The starting design is a 119-residue nanobody (VHH) modelled against a TlpA family protein disulfide reductase from Ilumatobacter sp. All structures and effects on binding described here are computed rather than measured, and may be mistaken.

Target sequence, possibly one domain of the protein: MAGNALTIDAAAQGPTMVVFLAHSCPHCNAEIPVLIDWMASGGLPEGLQIMGVPTAVSRNAVNYPPDEWLAGRGWPWPVLVDESSGDGGAGTAAEAFGATAWPYLVIIGADGLVKVRATGEQTIDELTQLVSAALGT

Starting nanobody: QVKLQESGGGLVQPGGSLRLSCASSVPISNRFDMGWYRQAPGKQRELVAGIDIYGNTNYADSVKGRFTISRDDAKNTVFLQMNSLTTEDTAVYYCNANEKKWYGFTEYWGQGTQVTVSS

Residues are numbered sequentially along each chain, without an antibody numbering scheme. The nanobody sits across the target loop running from Thr55 to Val62. Binder Asp33 and Asn98 hydrogen-bond to target Ser58, binder Tyr37 and Asn96 to target Asn60, and binder Glu107 forms a salt bridge with target Arg59. On one side, Tyr54 of CDR2 lies against target Cys25 and Pro26. On the other, CDR3 presents Trp102 and Tyr103 to the region around helical target residues Ala94 and Glu95. Each design below is made from, and compared with, the best one so far, called the parent. Mutations always refer to the binder.

Design 1 combines D52S in CDR2 with N98W and W102I in CDR3. In the parent, Asp52 rests on target Ala61, Asn98 bonds to target Ser58, and Trp102 covers a patch including target Thr55, Ala94, Ala99 and Trp102. The combination is predicted to strengthen binding and becomes the parent. Trp98 lies along target Val57, Ser58 and Arg59 and hydrogen-bonds to the Val57 backbone. Ile102 keeps a backbone hydrogen bond to target Thr55 and meets Gly91, Ala94, Glu95 and Trp102, while Ser52 only grazes Ala61. The broad indole against the loop is a plausible source of the gain, although no mutation is tested alone.

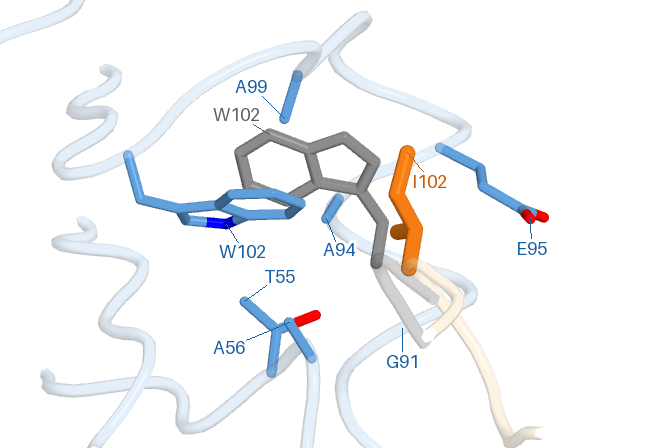
W102I near target Thr55, Ala94, Glu95 and Trp102, with the old side chain in gray, the new one in orange and target residues in blue. Here and below, any dashes link polar atoms that lie close in one sampled model; the text follows the consensus of the predictions, so the two can differ.

Design 2 introduces G50Q, Y54L and W98T. Gly50 of CDR2 lies just within reach of target Asn60, Tyr54 covers target Ser24, Cys25 and Pro26, and Trp98 lines the Val57 to Arg59 stretch. Predicted binding weakens sharply, and the parent is kept. No reliable pose emerges from which to read contacts. Removing two aromatic surfaces could be responsible, as could crowding near target Asn60.

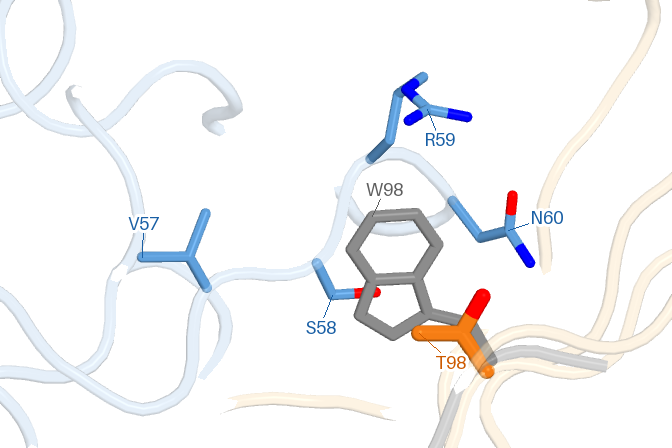
W98T superimposed on the parent's pose, beside target Val57, Ser58, Arg59 and Asn60.

Design 3 pairs N30D with I102F. Asn30 of CDR1 has no lasting contact with the target, whereas Ile102 sits against target Ala94 and its neighbours. Together the mutations are predicted to strengthen binding, and both are carried forward. Phe102 reaches target Phe20, on a strand, and also contacts Thr55, Ala94, Ala99 and Trp102, with the backbone bond to Thr55 intact. Asp30 remains off the interface. The likelier contributor is therefore the phenyl ring, which appears to fill this largely nonpolar pocket more deeply than isoleucine.

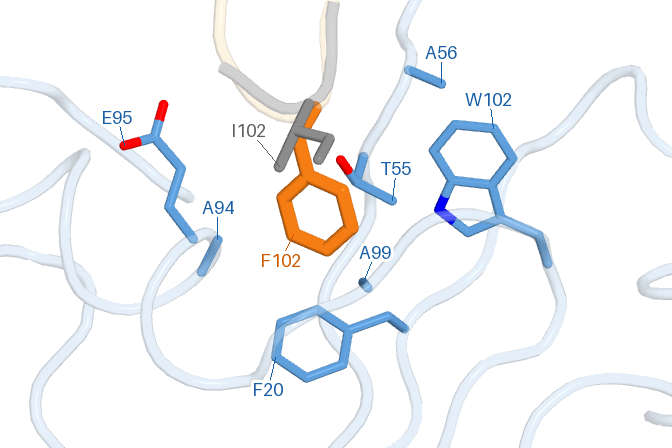
I102F among target Phe20, Thr55, Ala94, Ala99 and Trp102.

Design 4 carries only Y54H, replacing the ring that lies over target Ser24, Cys25 and Pro26. This mutation is predicted to weaken binding greatly and is discarded. The model cannot place the nanobody with confidence. Aromatic rings stack well on proline, and the smaller, more polar imidazole may cover this surface too poorly to substitute for tyrosine.

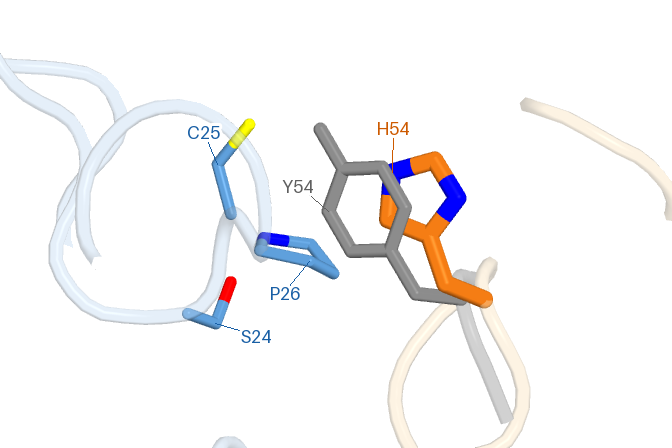
Y54H overlaid on the parent's pose at target Ser24, Cys25 and Pro26.

In design 5, Y54W alters the same ring and F102V replaces the side chain that reaches target Phe20. The pair is predicted to weaken binding, so the parent stands. Trp54 preserves the contacts with target Ser24, Cys25 and Pro26. Val102 loses the pocket contacts and holds only a backbone hydrogen bond to target Ala56. Valine is probably too short for the pocket, though a cost from Trp54 cannot be excluded.

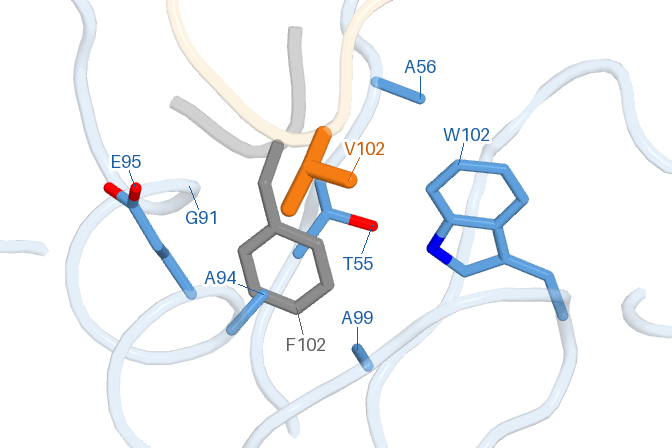
F102V near target Thr55, Ala56, Ala94 and Trp102.

Design 6 makes the single mutation G35I in CDR1, where the glycine lightly contacts target Asn60. Binding is predicted to be far weaker, and the glycine is retained. No dependable complex is obtained. Target Asn60 is held by nearby binder residues Asp33, Tyr37 and Asn96, and a branched side chain may occupy the room it needs.

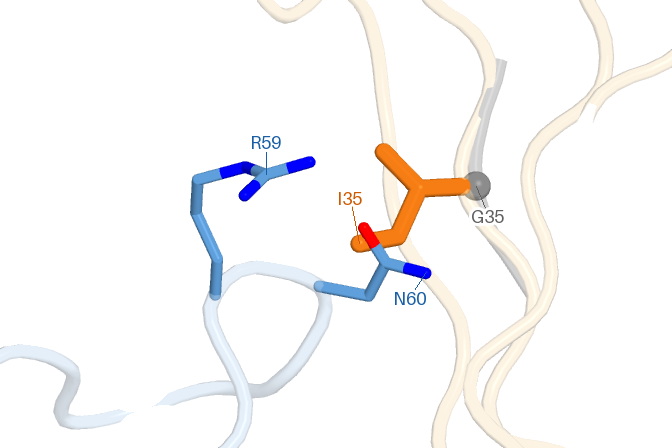
G35I placed on the parent's pose next to target Arg59 and Asn60.

Design 7 combines T57E and E107L. Thr57 of CDR2 brushes target Val62, and Glu107 of CDR3 pairs with target Arg59. The prediction is a large weakening of binding, and neither mutation is kept. The binding geometry is left uncertain. Leucine cannot form the salt bridge, which offers one explanation, but the new charge near nonpolar Val62 could also contribute.

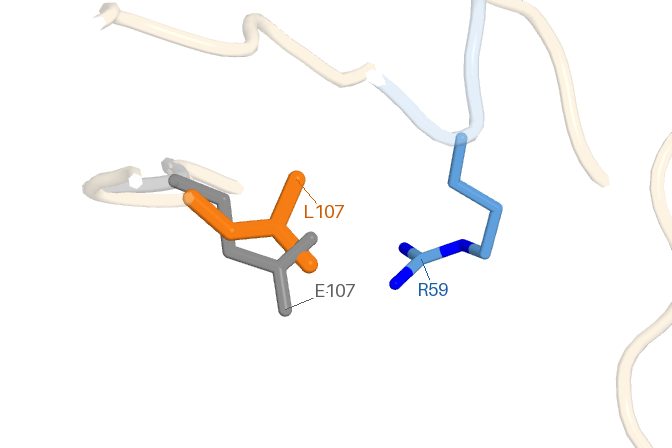
E107L shown on the parent's pose with target Arg59.

Design 8 places glutamine at two positions, through I51Q and F102Q. Ile51 of CDR2 has only marginal contact with target Asn60, while Phe102 occupies the pocket between target Phe20 and Trp102. These mutations are predicted to weaken binding substantially and are dropped. The nanobody shifts, Gln102 contacts only target Glu95, and the backbone bond between binder Lys101 and target Ala56 disappears. A polar amide is likely a poor match for the pocket. Gln51 still skims Asn60, but position 51 usually faces the nanobody core, so it may also disturb the fold.

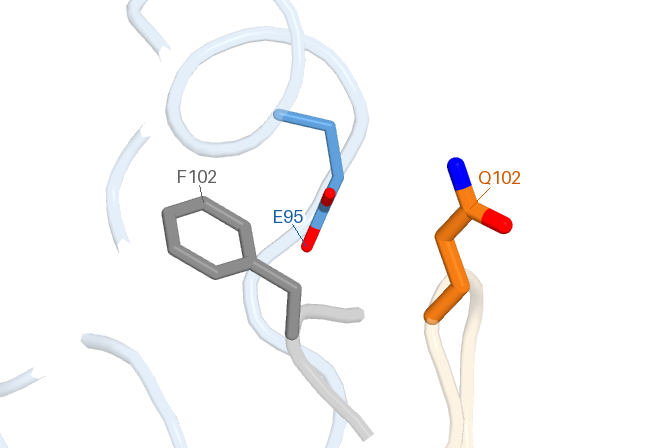
F102Q beside target Glu95, with the parent binder superimposed on the new pose.

Design 9 brings together G50N, Y54K and F102L, changing the glycine near target Asn60, the ring over target Pro26 and the ring in the Phe20 pocket. A severe weakening of binding is predicted, leaving the parent unchanged. Without a trustworthy pose, the effects cannot be separated. As in design 2, a side chain is added at position 50 while the aromatic ring at 54 is removed, so the result says little about Leu102.

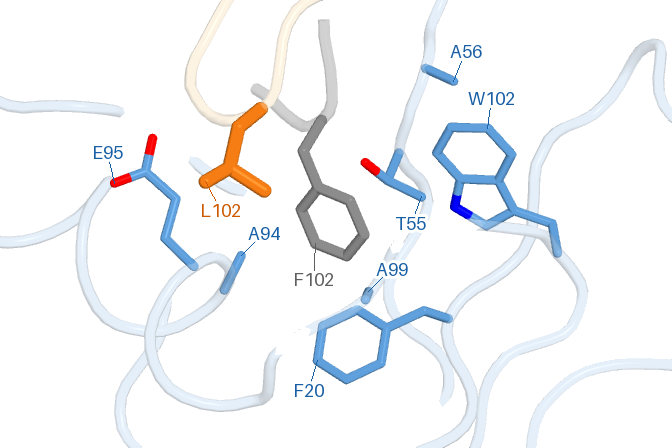
F102L mapped onto the parent's pose among target Phe20, Thr55, Ala94 and Trp102.

Design 10 contains W98N and K100A, both in CDR3. Trp98 runs along target Val57 to Arg59, and Lys100 leans on target Ala56. The design is predicted to weaken binding and is set aside. The pose moves, and both new residues make only glancing contact. Hydrogen bonds from binder Tyr37, Asn58 and Lys101 to target Arg59, Asn60 and Ala56, respectively, are lost. Shortening both side chains may leave CDR3 with too little support on the loop.

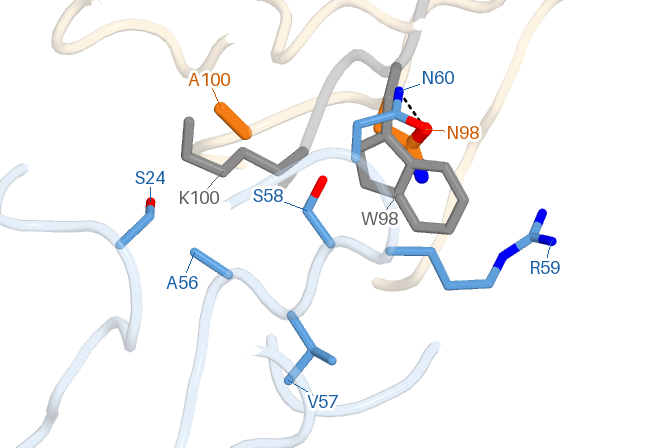
W98N and K100A along target Ala56, Val57, Ser58, Arg59 and Asn60.

Design 11 applies K100A alone, again shortening the residue that leans on target Ala56. It is predicted to strengthen binding and becomes the parent. Ala100 maintains that contact, and binder Asp33 and Phe102 gain contacts with target Ser58 and Glu95, respectively, although binder Asn58 loses its bond to the Asn60 backbone. These exchanges do not clearly explain the gain, but a methyl group seems sufficient here. The comparison also points to W98N as the costly mutation in design 10.

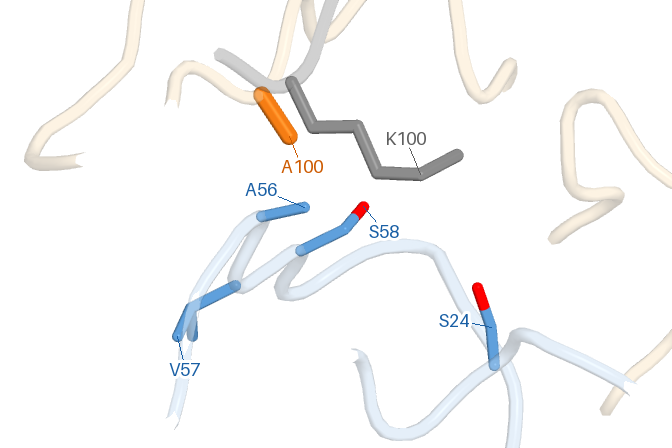
K100A near target Ser24, Ala56, Val57 and Ser58.

Design 12 introduces two tyrosines, S52Y and F102Y. Ser52 lies at the fringe of target Ser24 and Ala61, and Phe102 contacts target Phe20, Thr55, Ala94, Glu95 and Trp102. Predicted binding weakens markedly, and the design is not carried forward. It yields no well-defined pose. A large ring may not fit at position 52, and the added hydroxyl at 102 may be difficult to bury.

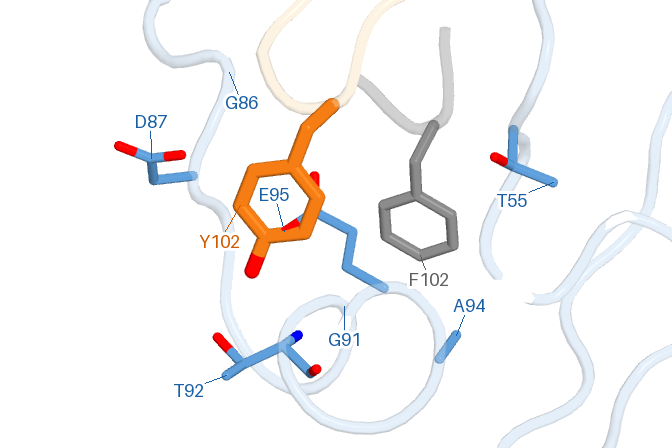
F102Y overlaid on the parent's pose near target Thr55, Gly91, Ala94 and Glu95.

Design 13 combines F102Y, at the pocket, with W98N, which removes the indole lying on target Ser58 and Arg59. The two are predicted to weaken binding, and the parent remains. Asn98 again has only slight contact with the loop. Tyr102 makes faint contacts with target Thr55, Ala56, Ala94 and Trp102 and does not reach Phe20. This suggests that the pocket accommodates the hydroxyl poorly, although W98N alone might account for the decline.

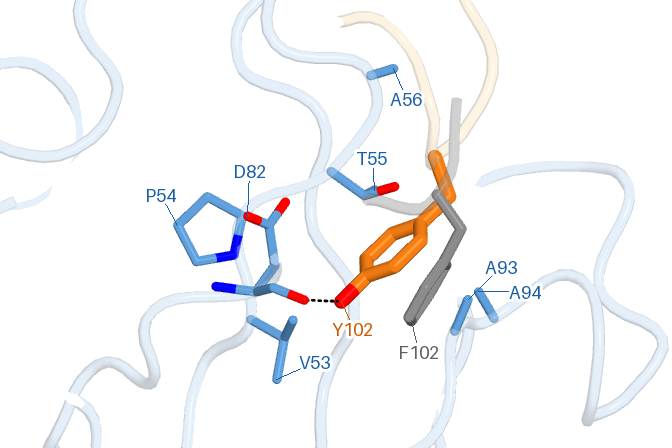
F102Y near target Pro54, Thr55, Ala56 and Ala94.

Design 14 carries M34L in CDR1 and Y103R in CDR3. Met34 scarcely contacts target Asn60, and Tyr103 rests on target Gly86 and Asp87. This combination is predicted to strengthen binding and is adopted as the parent. Arg103 forms salt bridges with target Asp87 and Glu95 and lies against Glu83 and Gly91. Binder Asn58 regains its bond to the target Asn60 backbone, while Leu34 stays peripheral. A long, positive side chain within this acidic cluster is the most likely cause, though it is not isolated from M34L.

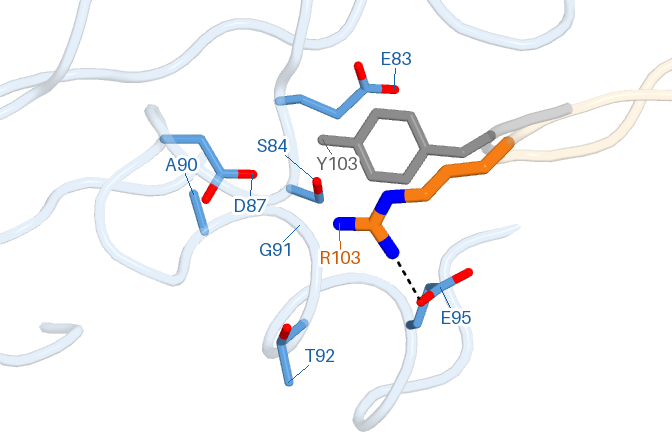
Y103R among target Glu83, Asp87, Gly91 and Glu95.

Design 15 introduces S52D and N58D in CDR2. Ser52 is loosely adjacent to target Ser24 and Ala61, while Asn58 hydrogen-bonds to the target Asn60 backbone and contacts Val62. The mutations are predicted to weaken binding and are not retained. Asp52 settles against Ala61, but Asp58 loses the hydrogen bond and most of its Val62 contact. Binder Asn56 also loses its bond to the target Ser24 backbone, and Arg103 its salt bridge to Asp87. Aspartate lacks asparagine's side-chain donor, and added negative charge may be unfavorable against this acidic target.

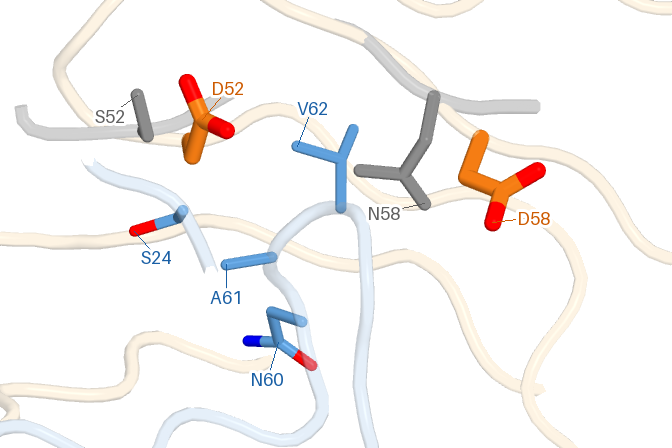
S52D and N58D near target Ser24, Asn60, Ala61 and Val62.

The best design overall is design 14, which differs from the start by N30D, M34L, D52S, N98W, K100A, W102F and Y103R. It is predicted to bind far more strongly than the starting nanobody, with a confidently modelled interface.

Final sequence: QVKLQESGGGLVQPGGSLRLSCASSVPISDRFDLGWYRQAPGKQRELVAGISIYGNTNYADSVKGRFTISRDDAKNTVFLQMNSLTTEDTAVYYCNAWEAKFRGFTEYWGQGTQVTVSS

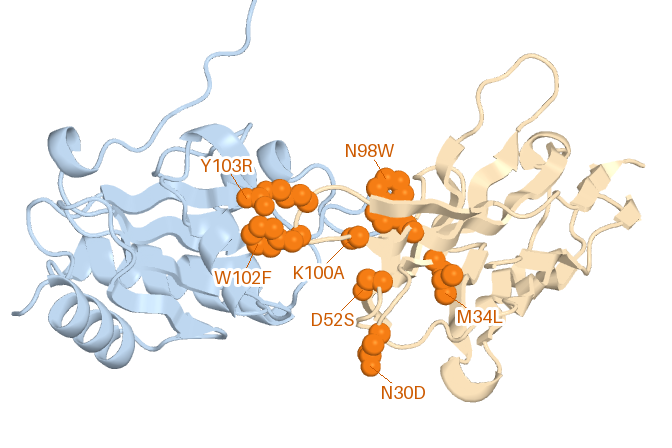
The final complex, with the target in pale blue, the binder in pale orange and side chains that differ from the start as orange spheres.

Against this target, the predictions favor three aromatic binder residues: Tyr54 over target Cys25 and Pro26, Trp98 along target Ser58 and Arg59, and Phe102 in the pocket bounded by target Phe20, Ala94 and Trp102. They also favor a small residue at binder position 100 and arginine at 103, facing target Asp87 and Glu95. The central target loop is held by polar partners, with binder Asp33, Tyr37, Asn58 and Asn96 around Ser58 and Asn60, and binder Glu107 opposite Arg59.

The clearest substitutions to avoid are histidine at binder position 54, isoleucine at 35 and asparagine in place of Trp98. Evidence from combined mutations also argues against adding a side chain at 50, a bulky residue at 52, a short or polar residue at 102, new acidic residues in CDR2, or loss of the charge at 107.